Designing a minibinder for an RNA methyltransferase

The target is ribosomal RNA large subunit methyltransferase E from Cuniculiplasma.

Target sequence: MRKREDIYYNRAKKAGYRSRAAYKLIEIDRKFEILSRAHYILEIGSSPGGWTDVLMERTPEYLLCVDISAKKSDVMPYSIRGDVTRESSWNDIKEFLDGKKMDLILSDAMSHTTGQHSLDHASSVNICTSILEYGMEVLRIGGNVMVKQFQGEYTNEFMNQFKGFFRRNYITKPGASRSESSEIYIIFAGLLDHT

Starting binder: MSALRIFFKLLSQFLKEADEIVDKDPGSEDAEKKIEKAYEKYQKEFREEVAADDDDDDDESSKEFQERMGKKLRAQFRVFLEQFRKKKKKQ

The two are predicted to dock like this:
């Protein structure tokens, strides 16, 4: 194997992480400390393993994973199958949670890429908007949300719509992301008590 | 907020449907007509879903936001149609 050019492979191997996704989450947590007080966690998107392993190392009191291709699990980490762009999936999530409120909702969910930026961007914003609108109903006052998005024309409108519900918001692009990718992570911190 | 979710849902659905139409039949008059029909369907669906929202939505800034989003949907249709005409000319 070529030994002089694969900086990301060497960094991941040196840190003991099995995936680039796990490395991204740890990098974000170092900067924003989003995992430090996360006891009740809702994880959305991607296959189990990358983020799930990082979260379980923190010994949360409750971890529910929701993914389109998930296998159901009635033991921790809990898991149900769902499409978070659909209200029916959020009804299933609420039923499973049985009144529990989450400290943290985080999503690595994205639609398959088509190669057409406008469609990939719009699809990613649709996922993010659905998570924010429905997810605030199960988020604790003071809780945090992190979502993945492909940055584009409507990113600012998305931010403006939801930032007033939270104390702070941030946009970050992990160092492990490809330089040509429009991938970003958006953090909304501290859900406000507005009724 | 409901209007924003409705907008992004319908924009995503329109772009997906339009892209599939172009992929199947790039450059026919039939494909262009199908894309126009899809636009008209989603524009109508946007107006209907926004009007049917359970939230009491007589706020002036909310109505201005909805109008702006409808204009953005129309603008995206024009961009897609121009790209379609480019592919048709290339064929």
């Amino acid at each position: 194997m070529r030994k002089r050019e694969d900086i990301y492979y060497n960094r991941a191997k040196k840190a003991g992480y099995r995936s680039r996704a796990a490395y991204k989450l740890i990098e974000i947590d170092r900067k924003f400390e989003i995992l430090s007080r996360a006891h009740y966690i809702l994880e959305i998107g991607s296959s189990p393993g990358g983020w799930t392993d990082v979260l379980m190392e923190r010994t949360p009191e409750y971890l529910l994973c929701v993914d389109i291709s998930a296998k159901k699990s009635d033991v921790m980490p809990y898991s149900i199958r769902g499409d978070v762009t659909r209200e029916s999936s959020w009804n299933d999530i609420k039923e499973f949670l049985d009144g529990k409120k989450m400290d943290l909702i985080l999503s690595d969910a994205m639609s398959h890429t088509t190669g057409q930026h406008s469609l990939d961007h719009a699809s990613s914003v649709n996922i993010c908007t659905s998570i924010l609108e429905y997810g605030m109903e199960v988020l604790r006052i003071g809780g945090n949300v992190m979502v993945k998005q492909f940055q584009g024309e409507y990113t600012n409108e998305f931010m403006n719509q939801f930032k007033g519900f939270f104390r702070r918001n941030y946009i970050t692009k992990p160092g492990a992301s490809r330089s040509e990718s429009s991938e970003i992570y958006i953090i909304f911190a501290g859900l406000l008590d507005h009724t | 907020m409901s209007a924003l979710r409705i907008f992004f849902k319908l924009l995503s659905q329109f772009l997906k449907e339009a892209d599939e139409i172009v992929d199947k039949d790039p450059g026919s008059e039939d494909a262009e007509k199908k894309i126009e029909k899809a636009y008209e369907k989603y524009q109508k669906e946007f107006r209907e879903e926004v009007a049917a929202d359970d939230d009491d939505d007589d706020d002036e800034s909310s109505k201005e936001f909805q109008e702006r989003m409808g204009k953005k949907l129309r603008a995206q249709f024009r961009v897609f149609l121009e790209q379609f005409r480019k592919k048709k000319k290339k064929q």

All structures and effects described here come from a structure prediction model rather than measurements, and real binding may differ.

The first candidate is F8Y, which our model estimates diminishes binding. The binder's Phe8, in its first helix, lies against the target's Val125, Asn126 and Tyr154. With tyrosine there, the model cannot place the binder reliably. The added hydroxyl may be hard to fit or to bury without a hydrogen bond partner. The starting design remains the running best.

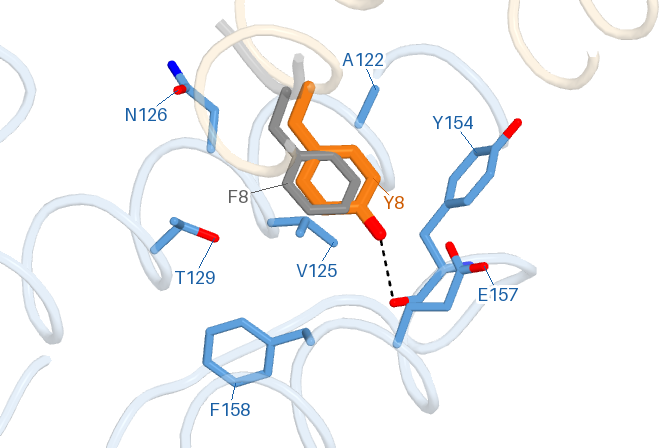
F8Y near the target's Val125, Asn126 and Tyr154, with the old side chain in gray, the new one in orange and target residues in blue. These views use one predicted model apiece and draw its polar contacts as dashes; the discussion ignores those that don't recur across predictions.

F7Y makes the same swap one position earlier and is predicted to render the binder less sticky toward the target. The binder's Phe7 rests on the target's Tyr154, while the tyrosine version has no dependable placement. A plain, nonpolar ring seems to suit this contact better, and Phe7 stays.

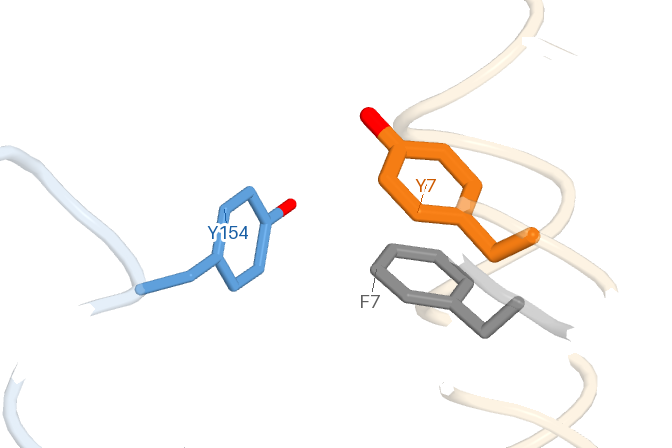
F7Y beside the target's Tyr154.

R5S, also in the first helix, leaves predicted binding about as it is. The binder's Arg5 touches the target's Thr129 and Tyr134 and forms a salt bridge with Glu133. Serine instead hydrogen bonds to the target's Glu133 and Gln161. The binder's Ser2 also bonds to Gln161, while its Met1 loses several contacts. The salt bridge looks replaceable, but the trade brings no clear gain and is not kept.

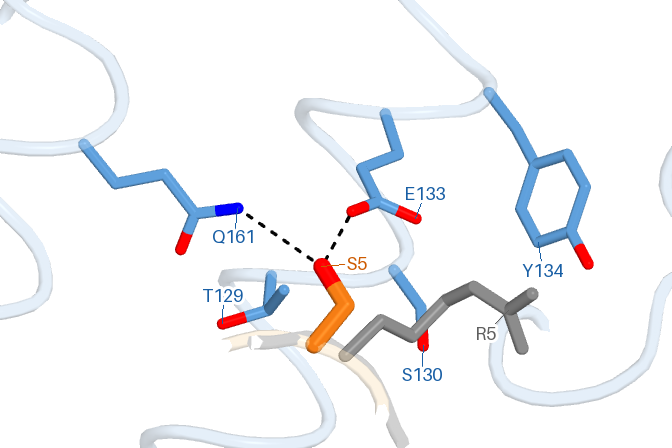
R5S with the target's Thr129, Glu133, Tyr134 and Gln161.

Per the model, binding after M1P moves neither up nor down to any clear degree. At the binder's tip, Met1 reaches the target's Glu133, Met136, Phe162 and Phe165. The more compact proline touches Gln161 and Phe162, which suggests that methionine's longer reach matters little. The running best is unchanged.

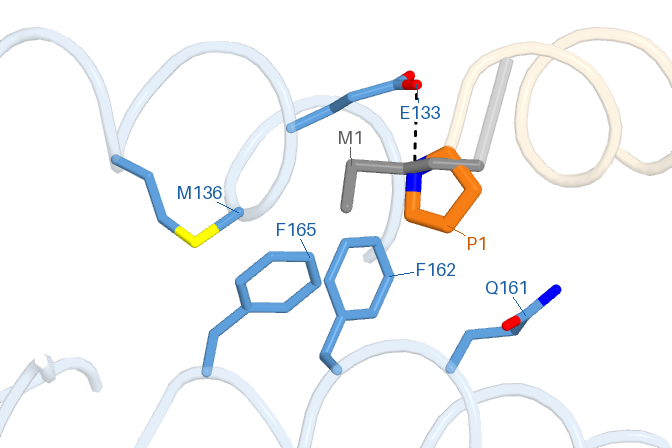
M1P near the target's Glu133, Met136, Gln161, Phe162 and Phe165.

Computationally, the binder carrying L11K binds far less favorably than the running best. The binder's Leu11 sits against the target's Ala122 and Tyr154, and with lysine no trustworthy complex emerges. Burying a charge against a methyl group and an aromatic ring is probably costly, so leucine stays.

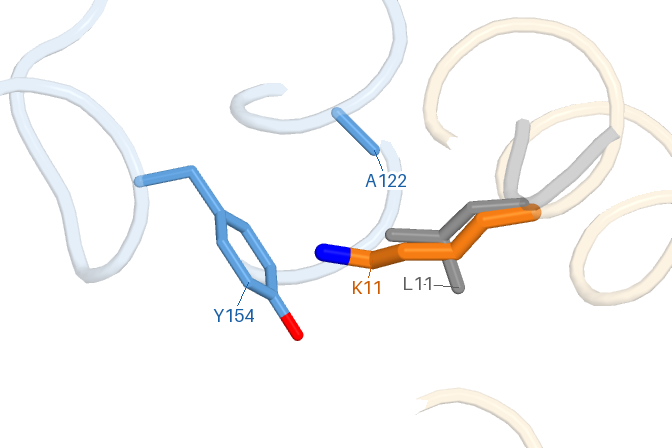
L11K laid onto the earlier design's pose, with the target's Ala122 and Tyr154.

Next is R5A+F8I, which our model estimates boosts binding. The binder's Ala5 gives up the salt bridge and only grazes the target's Thr129 and Glu133, and Met1 again loses contacts. The binder's Ile8 keeps phenylalanine's partners on the target, Val125, Asn126 and Tyr154, and adds Ala122. A smaller nonpolar side chain may settle more easily against this helix, but the mutations arrive together, so neither can take the credit alone. Both enter the new running best.

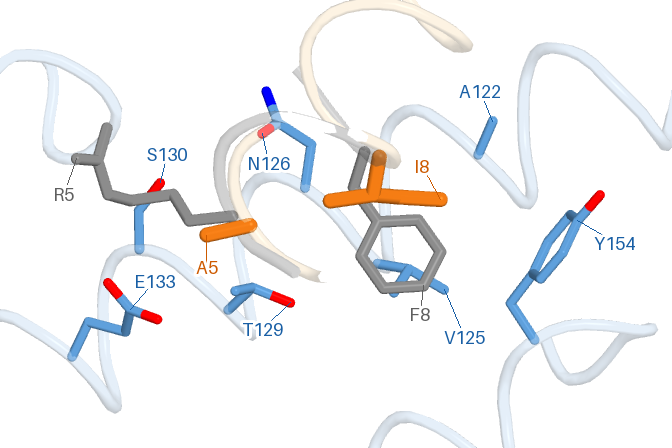
R5A+F8I with the target's Ala122, Val125, Asn126, Thr129, Glu133 and Tyr154.

F7V is predicted to make the binder much less sticky. The contact between the binder's Phe7 and the target's Tyr154 gives way to an uncertain placement of the whole binder. Valine is nonpolar but short, and probably cannot cover the ring. Since tyrosine also fares poorly, both size and a nonpolar edge seem to matter, and Phe7 is retained.

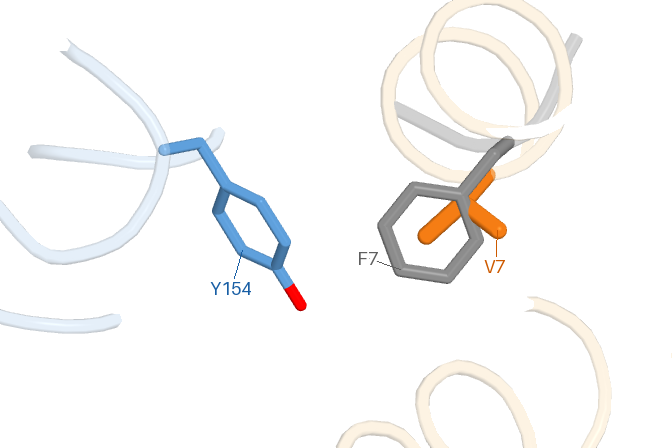
F7V beside the target's Tyr154.

L15I, farther along the first helix, sharply weakens predicted binding. The binder's Leu15 nestles against the target's Ser118 and Leu119, but with isoleucine the model settles on no convincing arrangement. The two side chains have the same atoms, so shape is the likely issue: isoleucine branches next to the backbone, which changes its reach and suits a helix less well. Leu15 stays.

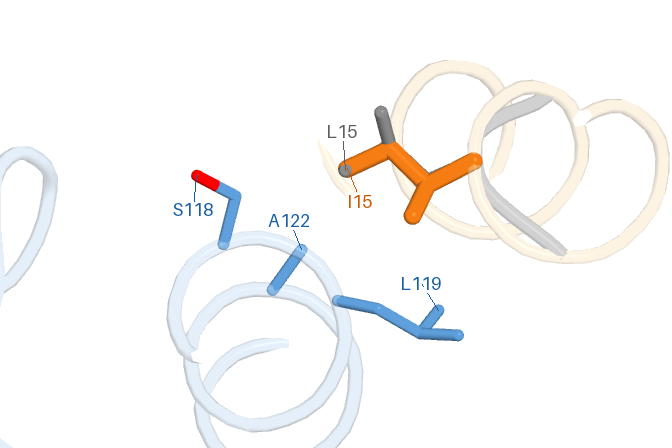
L15I laid onto the earlier design's pose, with the target's Ser118, Leu119 and Ala122.

With L11F, modelled binding moves steeply downward. Phenylalanine preserves the nonpolar character of the binder's Leu11, yet the model can no longer seat the binder with any certainty. Read alongside L11K, this suggests that the space by the target's Ala122 and Tyr154 takes neither a charge nor a bulky ring. The mutation is dropped.

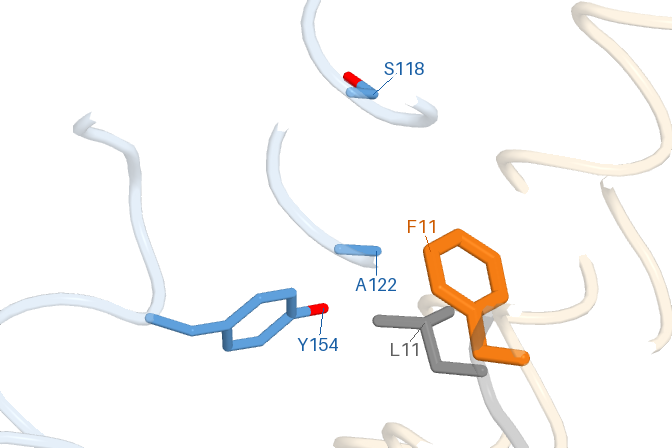
L11F with the target's Ser118, Ala122 and Tyr154.

The candidate carrying L4W binds far more favorably than the running best, by the model's calculation. Near the start of the first helix, the binder's Leu4 touches the target's Glu157 and Gln161. Tryptophan keeps both, extends to Val125, Thr129, Tyr154 and Phe158, and hydrogen bonds to Thr129. The binder's Ile8 meanwhile trades the target's Ala122 for Thr129.

Tryptophan appears to fill a groove between target helices that leucine leaves largely empty. Its broad rings can cover nonpolar surface while its ring NH can donate a hydrogen bond. This candidate becomes the running best.

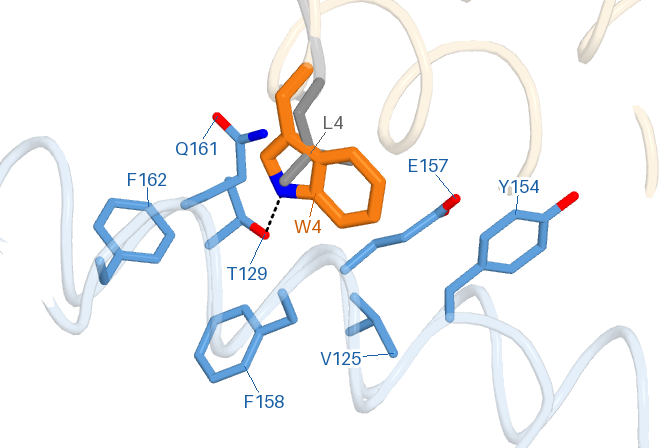
L4W among the target's Val125, Thr129, Tyr154, Glu157, Phe158 and Gln161.

Our model estimates that K72Q, in the binder's third helix, strengthens binding. Lys72 only skims the target's Tyr154 and Glu157, whereas glutamine hydrogen bonds to Tyr154. The binder's Leu15 also picks up contact with the target's Ser118. A shorter, neutral amide may be better placed to meet the tyrosine than a long, flexible lysine. K72Q is carried forward.

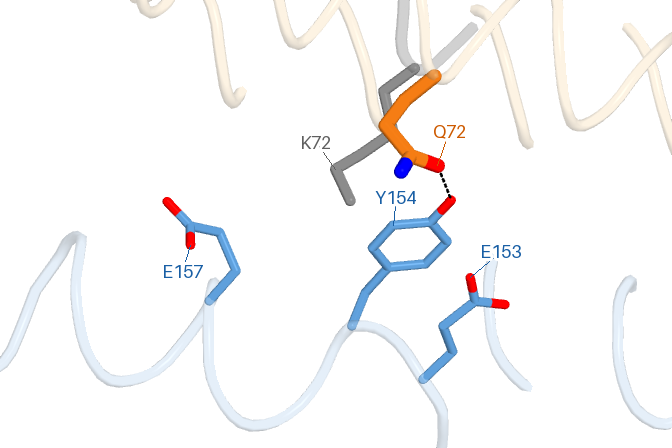
K72Q with the target's Glu153, Tyr154 and Glu157.

E36D is expected to leave the binder less sticky. The position lies in the binder's second helix, and neither residue makes lasting contact with the target, so the interface offers no explanation. Aspartate is generally a poorer helix former than glutamate, which could play a part. Glu36 stays.

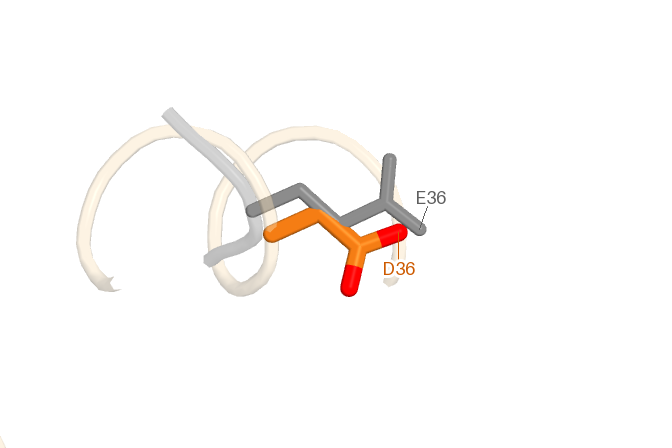
E36D, with no target residue close enough to draw.

E32W, in the same helix, weakens binding in the prediction. Neither side chain engages the target, so again the contacts do not account for the result. Trading a charge for a large ring with no target surface to cover may be unhelpful, and the mutation is set aside.

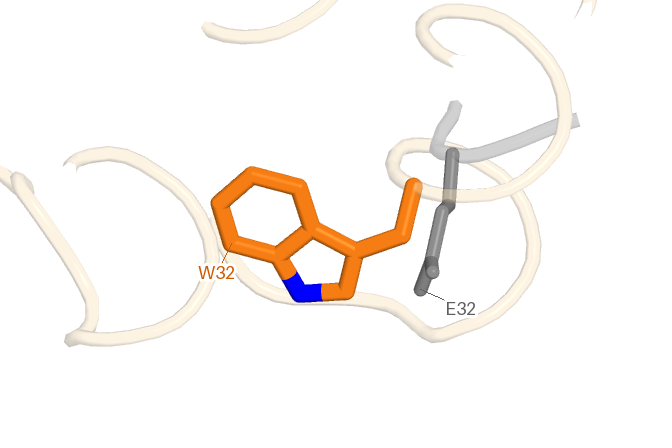
E32W, with no target residue near enough to show.

After E20D, the model moves binding neither clearly up nor down. This position in the binder's first helix has no sustained contact with the target before or after. The same swap is a setback at position 36, so its cost seems to depend on the surroundings. The running best keeps Glu20.

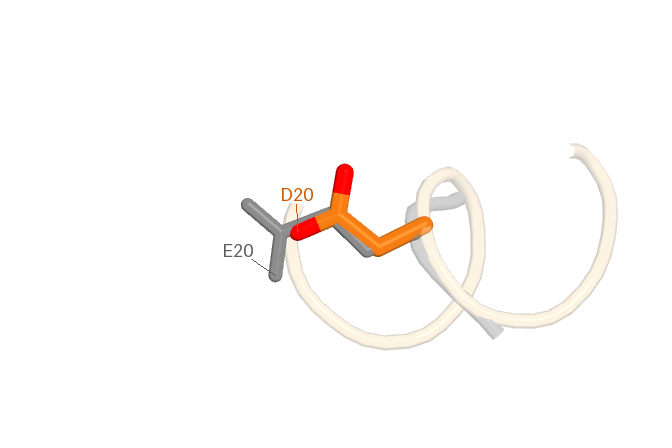
E20D, with no target residue within drawing range.

Computationally, K9Q+E32W binds less favorably than the running best. The binder's Lys9 brushes the target's Asn126, and glutamine only brushes Thr85 and Asn126. The binder's Trp32 remains out of contact, and its Gln72 loses the hydrogen bond to the target's Tyr154. Because E32W is unfavorable alone, the decline cannot be pinned on K9Q. Neither is kept.

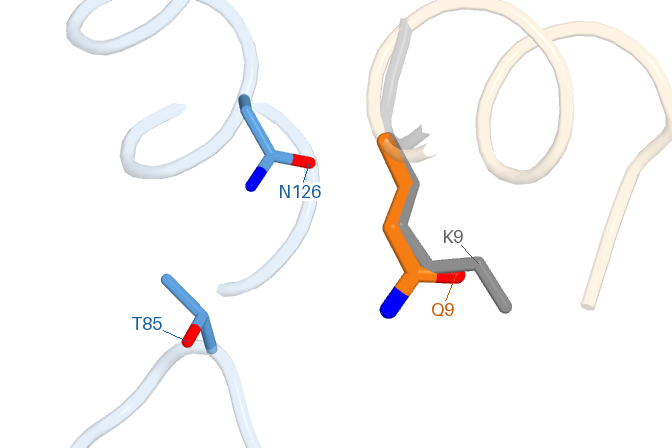
K9Q near the target's Thr85 and Asn126.

I8F restores the starting residue at position 8, and our model estimates that it greatly diminishes binding. The binder's Ile8 meets the target's Val125, Asn126 and Thr129, while phenylalanine exchanges Thr129 for Tyr154. Its neighbors suffer: the binder's Trp4 loses the target's Val125, and its Leu11 loses Tyr154. The ring probably crowds them, in keeping with the poor showing of tyrosine here. This isolates a preference for isoleucine, at least with Trp4 present, and Ile8 stays.

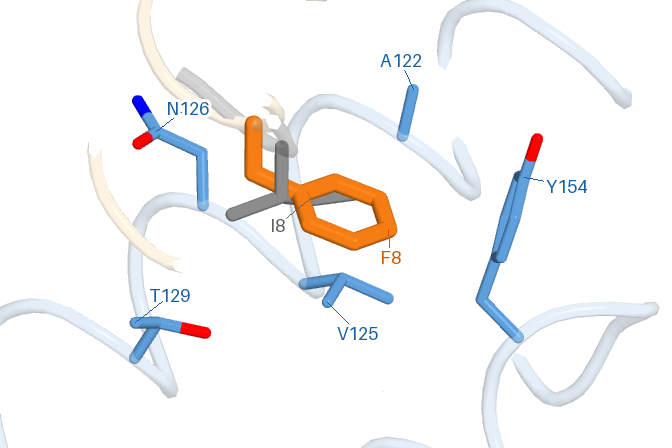
I8F with the target's Ala122, Val125, Asn126, Thr129 and Tyr154.

E32W+E40K is predicted to render the binder less sticky. Both positions are in the binder's second helix, and neither holds a contact with the target before or after, so the contacts leave the drop unexplained. Reversing the charge at position 40 does not rescue E32W, and its own effect is unknown. The pair is dropped.

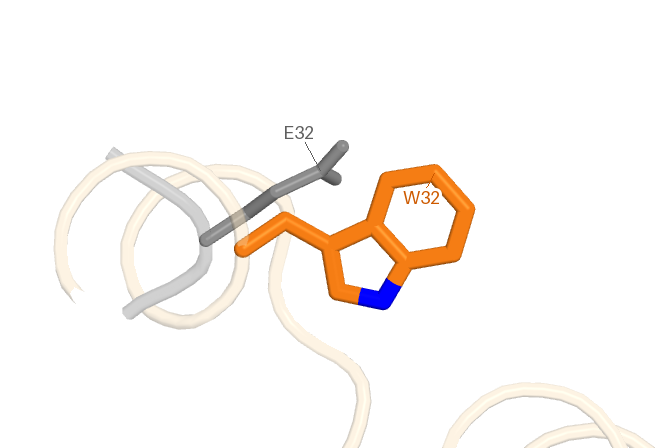
E32W, with no target residue close enough to appear.

Q72Y in the binder weakens modelled binding. Gln72 hydrogen bonds to the target's Tyr154, whereas tyrosine makes only glancing contact with it, much as lysine does. All three side chains can form hydrogen bonds, so glutamine's advantage probably lies in its length and geometry. Gln72 is retained.

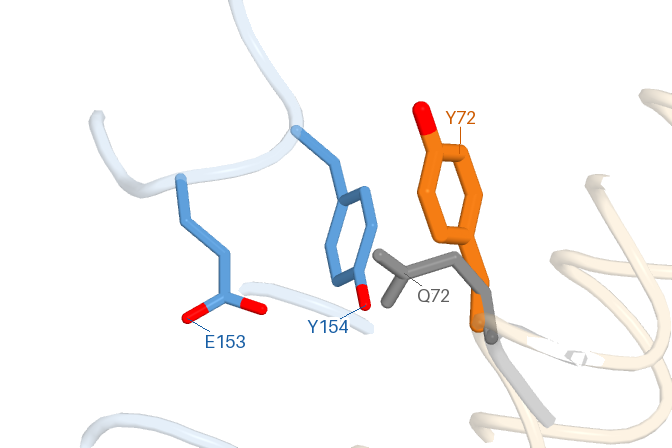
Q72Y beside the target's Glu153 and Tyr154.

The best design overall carries L4W+R5A+F8I+K72Q. Its predicted binding is far better than that of the starting design, and the model is confident in its interface.

Final binder: MSAWAIFIKLLSQFLKEADEIVDKDPGSEDAEKKIEKAYEKYQKEFREEVAADDDDDDDESSKEFQERMGKQLRAQFRVFLEQFRKKKKKQ

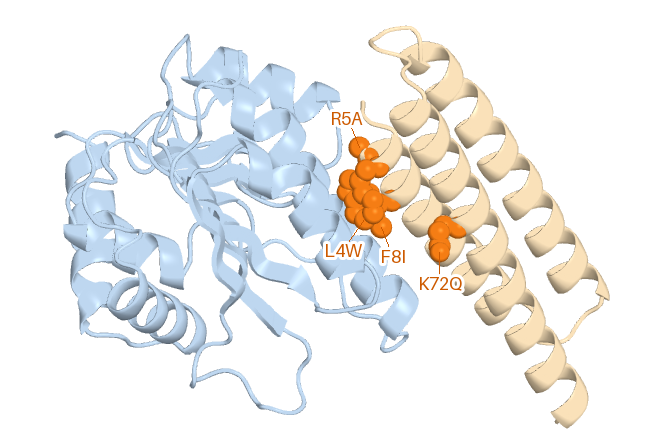
The whole final complex, with the target in pale blue, the binder in pale orange and side chains that differ from the start as orange spheres.

For this target, the predictions favor a closely fitted nonpolar stripe along the binder's first helix. Position 4 does best with tryptophan, spanning the target's Val125, Thr129, Tyr154 and Phe158 and hydrogen bonding to Thr129. Beside it, position 8 favors a compact isoleucine against the target's Val125, Asn126 and Thr129. Position 7 favors phenylalanine on the target's Tyr154, and positions 11 and 15 favor leucine, the former against the target's Ala122 and Tyr154 and the latter against its Ser118 and Leu119.

The target's Tyr154 also draws polar partners from the binder's third helix. Glutamine is favored at position 72, and the binder's Gln76, never varied, hydrogen bonds to the target's Glu153 and Tyr154. The starting contacts of the binder's Met1 and the salt bridge from its Arg5 appear dispensable.

The predictions argue against tyrosine or valine at binder position 7, aromatic rings at 8, a charge or bulky ring at 11, isoleucine at 15, and lysine or tyrosine at 72. None of the mutations tried away from the interface improves predicted binding. What they favor is a large side chain where the target has room for it, and a close match in shape along the rest of the stripe.